# A minibinder against a SUMF1/EgtB/PvdO family nonheme iron enzyme from Myxococcota

Target sequence: MDQGEFPGLRQIPRTQINLAEARAACRDRGARLCTMEEWRTACRGPHNWRHPYGQRGELDRCNGASSSGAVQDLSRSGARDRCVTPGEHYDLEGNVAEWVEDGLALGGDSATRSPSCDARLRPSADTRAPTVGLRCCLDLAP

Starting binder sequence: MEWRLVEATPFYFELEGELMLAIHLLFVSDEGEEEYALDTFKAKEVTDILDPINKVKDRFLSQ

Backbone model:
């Protein structure tokens, strides 16, 4: 699994990309989309936490909706250095929701009030939304 | 499991020079599960904001 949202750490995530385009973006670099199970395993970790950083949510640690519910601007991937798993995967919670092979977008986005490892968006497969992006998985690397 | 719409967050964005409307909906089940739906529409084709909201809601509930 990539450490940051596509195209990578310290970059603004690619958005406005539908499911087929997201699959192609990962294929073009010799990778694939993660499955929902792979994504959730990386986010929850071995302790099955609700958040990448622990069981209890922390306000503003990850880029979800504001306390008033307003959609927030996207951050560069990895800019919220505490929005991270012990395995050093950034922004699994919030910022952009991430396409998985199963046709869902996981983790919540910057419009999500309660982003988490359990948050799920169901965009139409053709949807090019400003808060939906991706990250990639490799078959050769756990 | 029965779902109810509890929050709608419409917002505008630009896609390839065209003004678009995103419809971001939050659903909660009678068992306390939460799930979001998200679809996008051309803003110039929207005359009543309830029309795209209902389209997204209908798609979500039909799955």
């Amino acid at each position: 699994m990539d450490q940051g949202e596509f195209p990578g750490l310290r970059q603004i995530p690619r958005t406005q990309i539908n499911l087929a385009e997201a699959r192609a973006a990962c294929r073009d670099r010799g990778a694939r989309l993660c499955t929902m199970e792979e994504w959730r395993t990386a986010c929850r970790g071995p302790h099955n936490w609700r958040h990448p950083y622990g069981q209890r949510g922390e306000l503003d640690r990850c880029n979800g909706a504001s306390s008033s519910g307003a959609v927030q601007d996207l951050s560069r991937s990895g800019a919220r250095d505490r929005c991270v798993t012990p395995g050093e995967h950034y922004d699994l919670e919030g910022n952009v929701a991430e396409w998985v092979e199963d046709g869902l977008a996981l983790g919540g986005d910057s419009a999500t009030r309660s982003p988490s490892c359990d948050a799920r968006l169901r965009p139409s497969a053709d949807t090019r939304a400003p808060t939906v992006g991706l990250r990639c998985c490799l078959d050769l690397a756990p | 499991m029965e779902w109810r719409l509890v929050e709608a967050t419409p917002f505008y964005f630009e896609l390839e020079g065209e003004l678009m409307l995103a419809i971001h909906l939050l659903f909660v089940s009678d068992e306390g599960e939460e799930e979001y739906a998200l679809d996008t529409f051309k803003a110039k084709e929207v005359t009543d904001i309830l029309d795209p909201i209902n389209k997204v809601k209908d798609r979500f509930l039909s799955q």

All structures and binding outcomes described here are computational predictions, and none was measured.

## F11Y

Binder Phe11, in the first strand, lay against target Val71 and Pro130. Its mutation to tyrosine brought a predicted loss relative to the starting design, which remained the reference. The ring kept both partners and added a hydrogen bond to target Thr131, but that bond may not have repaid the cost of stripping water from the hydroxyl.

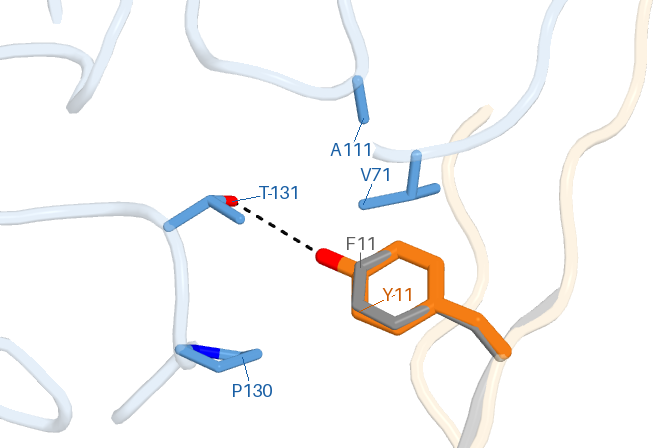
F11Y near target Val71, Ala111, Pro130 and Thr131, with the old side chain gray, the new one orange and target residues blue. These views use one predicted model apiece and draw its polar contacts as dashes; some don't hold up in repeat predictions, and the text doesn't count them.

## E7Y, L38A and T40G

In the binder's third strand, Leu38 rested on target Leu121 and Ala129, and Thr40 on Ala129; first-strand Glu7 only grazed target Arg113. The predicted loss from these three mutations was large. Tyr7 packed against Arg113 and hydrogen-bonded to it, but Ala38 and Gly40 scarcely reached the target. Lost nonpolar packing probably outweighed the new contact.

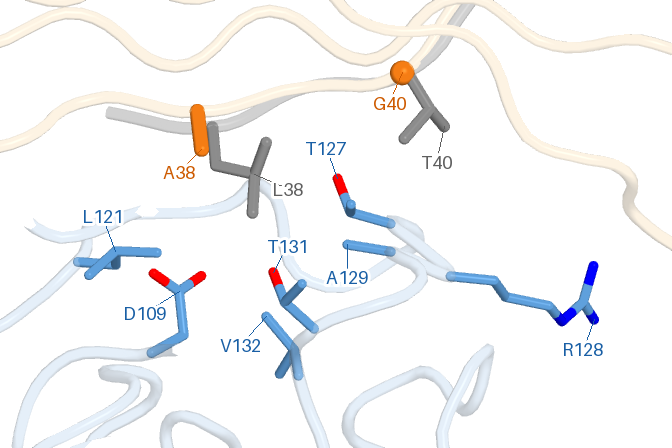
L38A and T40G near target Leu121, Thr127, Arg128 and Ala129.

## L38F, R59Y and Q63W

This variant placed aromatic rings at binder Leu38, at helical Arg59, which hydrogen-bonded to target Ser124 and the Arg122 backbone, and at terminal Gln63, which leaned on Arg122. A large predicted loss followed. Phe38 additionally reached target Val132 and Trp63 reached target Leu104, but Tyr59 lacked the Ser124 bond, and binder Asp39 lost its bond to that residue's backbone. The added bulk may have disturbed this polar cluster.

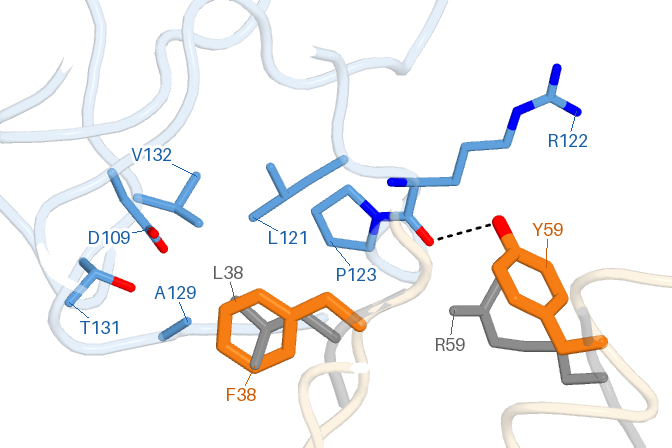
L38F and R59Y near target Leu121, Arg122, Ala129 and Val132.

## E7S, H24Q and R59K

Binder His24, in the second strand, hydrogen-bonded to target Asp109 and packed against Ala111. It was mutated along with Glu7, near target Arg113, and Arg59, the partner of target Arg122 and Ser124. The result was a predicted loss. Ser7 remained peripheral, while Gln24 bonded to target Asp109 and Thr112 but left Ala111. Lys59 held only Ser124, and binder Asp39 let go of that serine. Either weakened site could have been responsible.

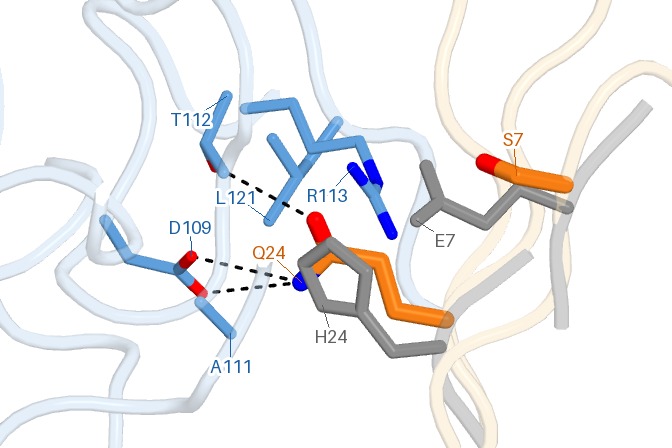
H24Q and E7S near target Asp109, Ala111, Thr112 and Arg113.

## E14K, E35F and D58A

Binder Glu35, in the third strand, formed salt bridges with target Arg120 and Arg122. Glu14 bonded through its backbone to target Gln16, and helical Asp58 had no lasting target contact. Together the mutations gave a predicted gain, and the variant became the reference.

Phe35 packed against both arginines and target Leu104, while Lys14 kept the backbone bond. Binder Glu33 now formed a salt bridge with Arg120, and binder Glu34 a backbone hydrogen bond to it. Arginine's flat guanidinium group and aliphatic stem can both accommodate an aromatic ring, a plausible source of the gain, although this variant did not separate the mutations.

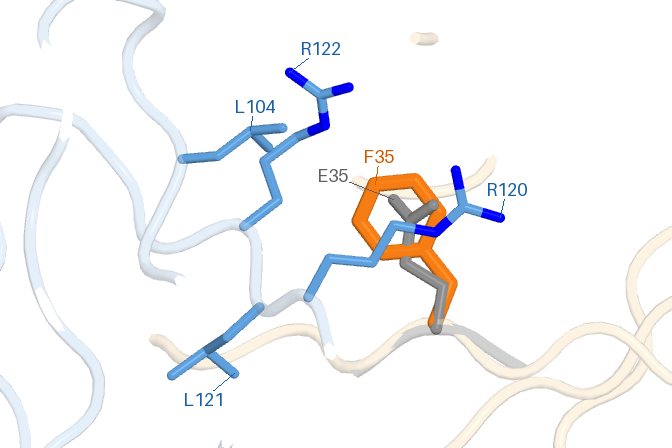
E35F near target Leu104, Arg120, Leu121 and Arg122.

## W3Y, H24K and A37D

Binder Trp3 brushed target Arg120, Ala37 lay at the edge of target Leu121 and Arg122, and His24 engaged target Asp109 and Ala111. Mutating all three caused a large predicted loss. No reliable bound arrangement emerged, so contacts could not show which mutation was responsible.

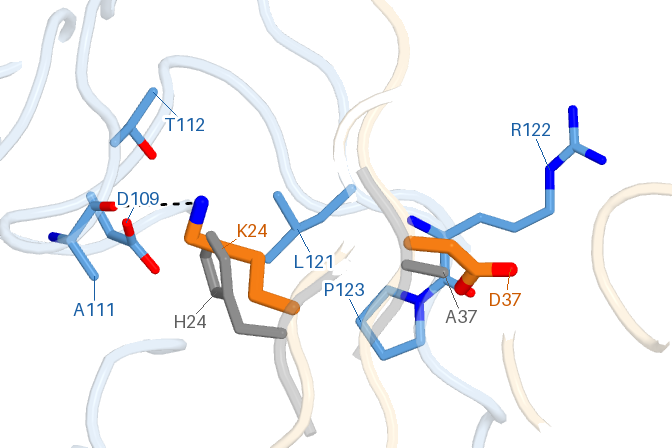
H24K and A37D near target Asp109, Ala111, Leu121 and Arg122.

## F11L, Y12I and E34A

Binder Phe11 covered target Val71 and Pro130, while Tyr12 and Glu34 made backbone hydrogen bonds to target Gln72 and Arg120, respectively. This combination produced a predicted loss. Leu11 retained only Val71, and both backbone bonds disappeared. Leucine may have been too small to span the patch, and the other mutations may have shifted the strands.

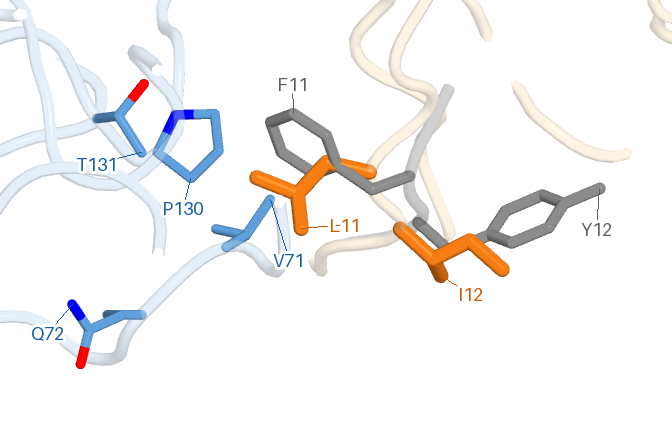
F11L and Y12I near target Val71, Gln72, Pro130 and Thr131.

## L38K, T40E and R59K

Charges replaced binder Leu38 and Thr40, which shared target Ala129, and lysine replaced Arg59 beside target Arg122 and Ser124. The variant showed a large predicted loss and could not be placed on the target with confidence. Burying charges against a nonpolar patch is costly and offered a likely, though unconfirmed, explanation.

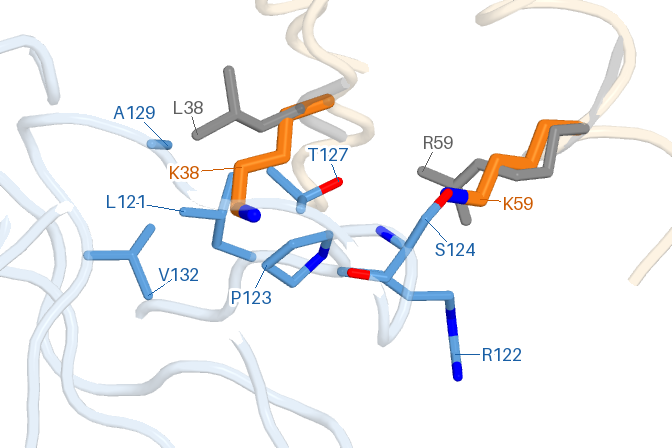
L38K and R59K, with the variant overlaid on the reference pose, near target Leu121, Arg122, Ser124 and Ala129.

## E7A, F35E and A58D

In the reference, binder Glu7 had settled into a salt bridge with target Arg113, Phe35 lay across target Leu104, Arg120 and Arg122, and Ala58 had no steady partner. Alanine at position 7, with the starting residues restored at 35 and 58, led to a predicted loss. Ala7 hardly reached Arg113. Glu35 recovered its salt bridges but gave up Leu104, so reduced packing at either site may have contributed.

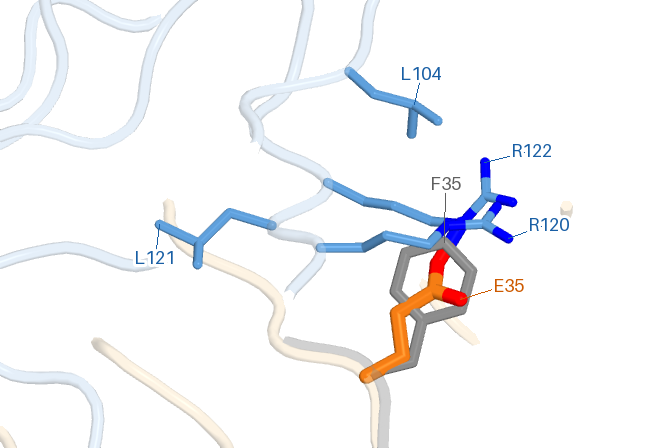
F35E near target Leu104, Arg120, Leu121 and Arg122.

## F35E

Here binder Phe35 alone reverted to glutamate, changing the residue that faced target Leu104, Arg120 and Arg122. This single mutation was enough for a predicted loss. The salt bridges returned at position 35, but the Leu104 contact vanished, as did the bonds from binder Glu33 and Glu34 to Arg120. The comparison supported a role for Phe35 in the earlier gain: its packing, and the neighboring bonds that accompanied it, appeared to be worth more than direct charge pairing.

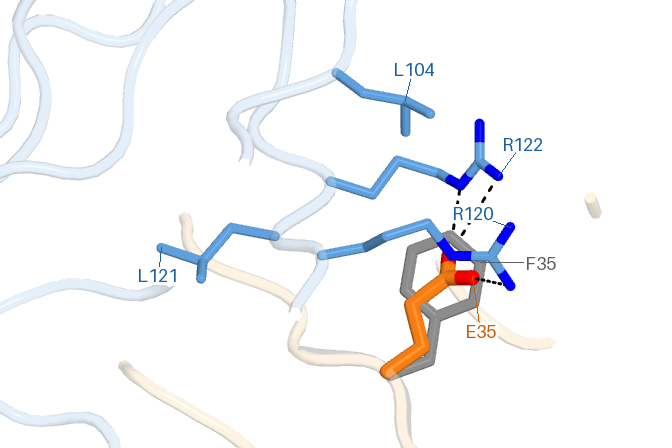
F35E among target Leu104, Arg120, Leu121 and Arg122.

## Y12W, E33Y and L38R

Binder Tyr12 made a backbone bond to target Gln72, Glu33 paired with target Arg120, and Leu38 sat on target Leu121 and Ala129. Their joint replacement gave a large predicted loss, with no dependable model of the complex. As with Lys38, a charge at this nonpolar site was a reasonable suspect, though again it was not isolated.

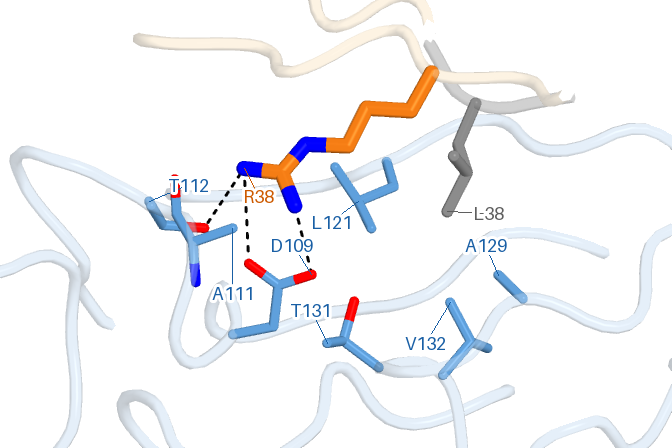
L38R near target Asp109, Leu121, Ala129 and Val132.

## E7L

Binder Glu7 both packed against target Arg113 and formed a salt bridge with it. Leucine in its place yielded a predicted gain and was carried forward in the new reference. Leu7 kept the packing without the charge, and binder Tyr36 regained packing against target Arg120. An exposed salt bridge competes with water and may have contributed little, whereas leucine could cover the arginine's nonpolar stem.

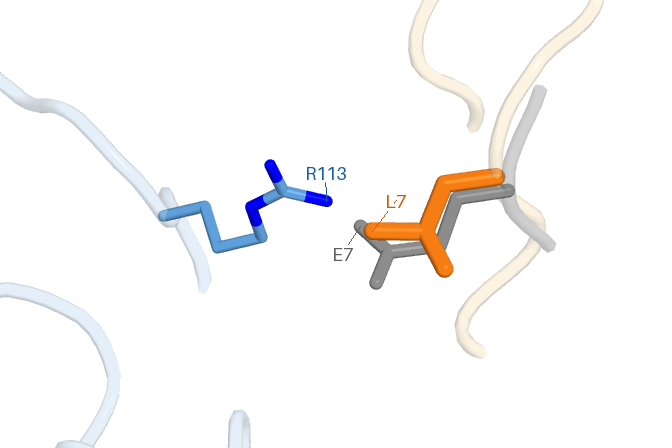
E7L beside target Arg113.

## F13Y, K14E and F35V

Binder Phe13, in the first strand, contacted target Gln16 and Pro130, and Lys14 bonded through its backbone to Gln16. Both were mutated along with Phe35, the partner of target Leu104, Arg120 and Arg122. The predicted loss was large. Tyr13 added a hydrogen bond to the backbone of target Arg128, and Glu14 kept the Gln16 bond. Val35 fell short of Leu104, and binder Glu34 lost its bond to Arg120. This resemblance to F35E implicated position 35, without excluding a cost from the new hydroxyl.

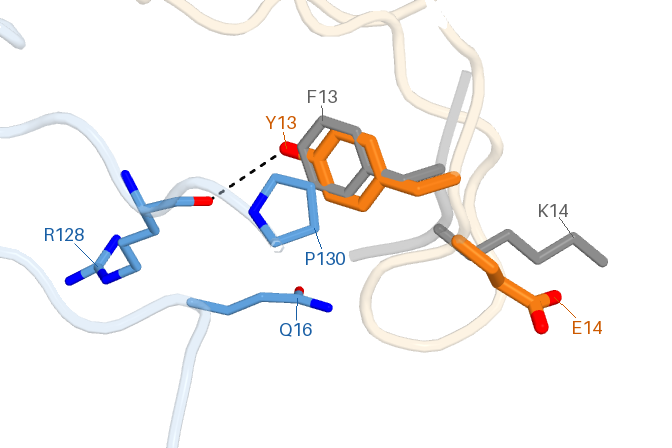
F13Y and K14E near target Gln16, Arg128 and Pro130.

## F13V

Valine alone replaced binder Phe13, whose ring spanned target Gln16 and Pro130. A large predicted loss resulted. Val13 reached only Pro130, binder Lys14 lost its backbone bond to Gln16, and binder Arg59 lost its bond to target Ser124. The ring probably both supplied packing and helped position the neighboring backbone.

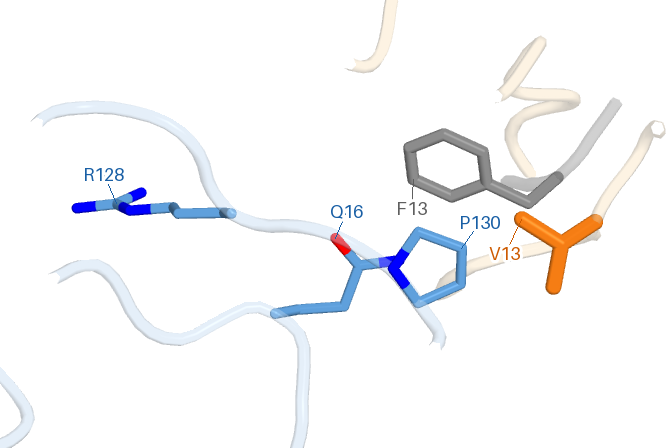
F13V near target Gln16, Arg128 and Pro130.

## H24R, F35E and T40Q

This variant altered binder His24 beside target Asp109 and Ala111, Phe35 over target Leu104, Arg120 and Arg122, and Thr40 on target Ala129. It incurred a large predicted loss. Arg24 formed a salt bridge with Asp109, Glu35 paired with both arginines, and Gln40 moved to target Thr127 and Arg128. However, these residues no longer packed on Leu104 or Ala129, and binder Phe13 left target Gln16. The new polar bonds apparently could not compensate for the poorer fit.

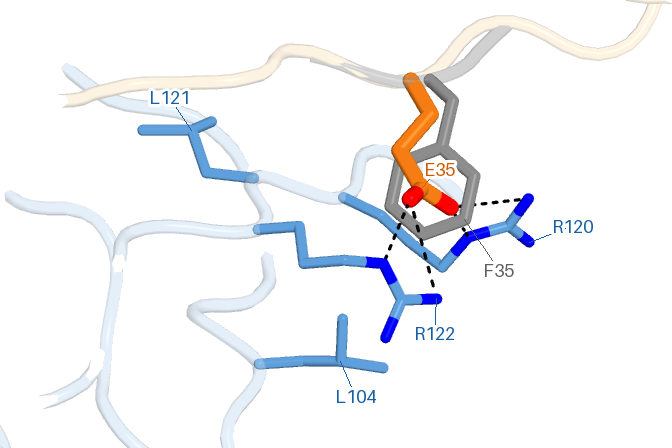
F35E near target Leu104, Arg120, Leu121 and Arg122.

## E34R

Binder Glu34 bonded to target Arg120 through its backbone. Reversing its charge brought a predicted loss. The backbone bond survived, and binder Tyr36 gained a bond to the backbone of target Arg113, so the contacts did not explain the result. Added positive charge near an arginine-rich surface was one possible cause.

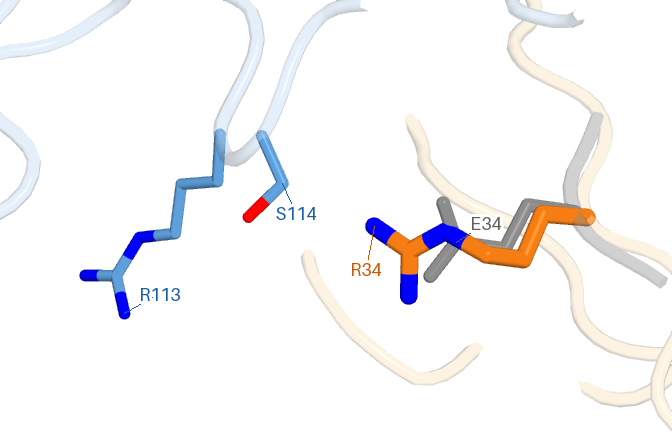
E34R near target Arg113 and Ser114.

## K14E, H24E and K57A

Binder Lys14 held target Gln16 through its backbone, His24 bonded to target Asp109, and helical Lys57 had no persistent target contact. The three mutations produced a large predicted loss. Glu14 preserved the backbone bond, but Glu24, although it touched target Leu121, brought a negative charge close to Asp109. Binder Asp39 and Arg59 also lost bonds to target Ser124. Repulsion between the carboxylates was the most evident candidate.

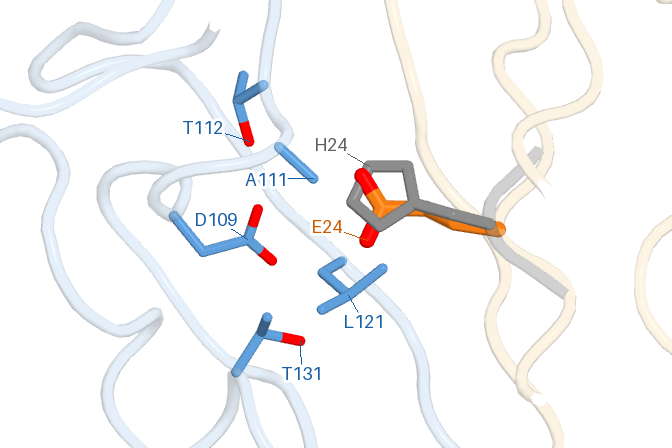
H24E near target Asp109, Ala111, Thr112 and Leu121.

## K14E

Binder Lys14, whose backbone bonded to target Gln16, was returned to glutamate on its own. Predicted binding was essentially unchanged, and the reference was retained. The bond persisted, as expected for an interaction that did not use the side chain. This suggested that K14E had contributed little to the two large losses in which it took part.

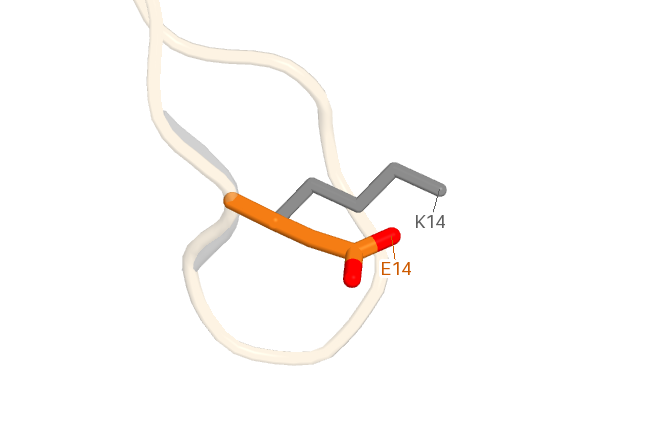
K14E, with no target residue close enough to be drawn.

## The final design and what the target favors

The best design carried E7L, E14K, E35F and D58A. It showed a predicted gain over the starting binder, and its interface was modelled with confidence.

Final binder sequence: MEWRLVLATPFYFKLEGELMLAIHLLFVSDEGEEFYALDTFKAKEVTDILDPINKVKARFLSQ

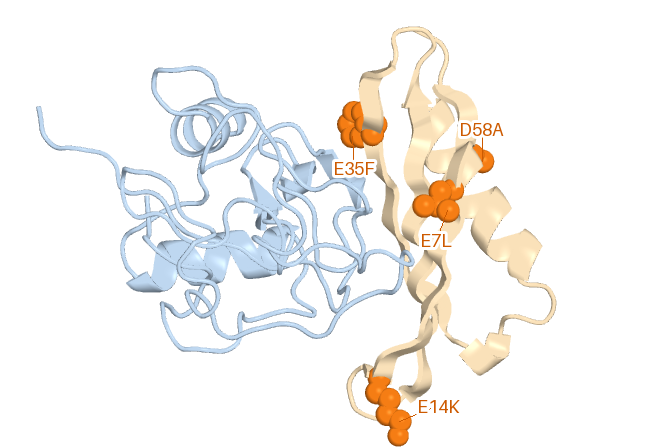
The final complex, with the target pale blue, the binder pale orange and side chains that differ from the start as orange spheres.

The predictions favored a binder whose third strand paired with the target backbone at Arg120 and Arg122 through Tyr36, with nonpolar packing on either side. Single mutations gave the clearest guidance. Binder position 35 preferred phenylalanine to glutamate over target Leu104, Arg120 and Arg122, and position 7 preferred leucine to glutamate against target Arg113. Phenylalanine suited position 11 better than tyrosine, and position 13 far better than valine, around target Pro130. Glutamate was favored over arginine at binder position 34, while position 14 accepted either charge.

Combined mutations suggested, less directly, keeping binder Leu38 and Thr40 on the nonpolar patch at target Leu121 and Ala129, His24 beside target Asp109, and Asp39 and Arg59 bonded to target Ser124. The predictions argued against shrinking the packing residues, placing a charge at binder position 38, bringing an acid near target Asp109, or trading well-fitted packing for additional polar bonds.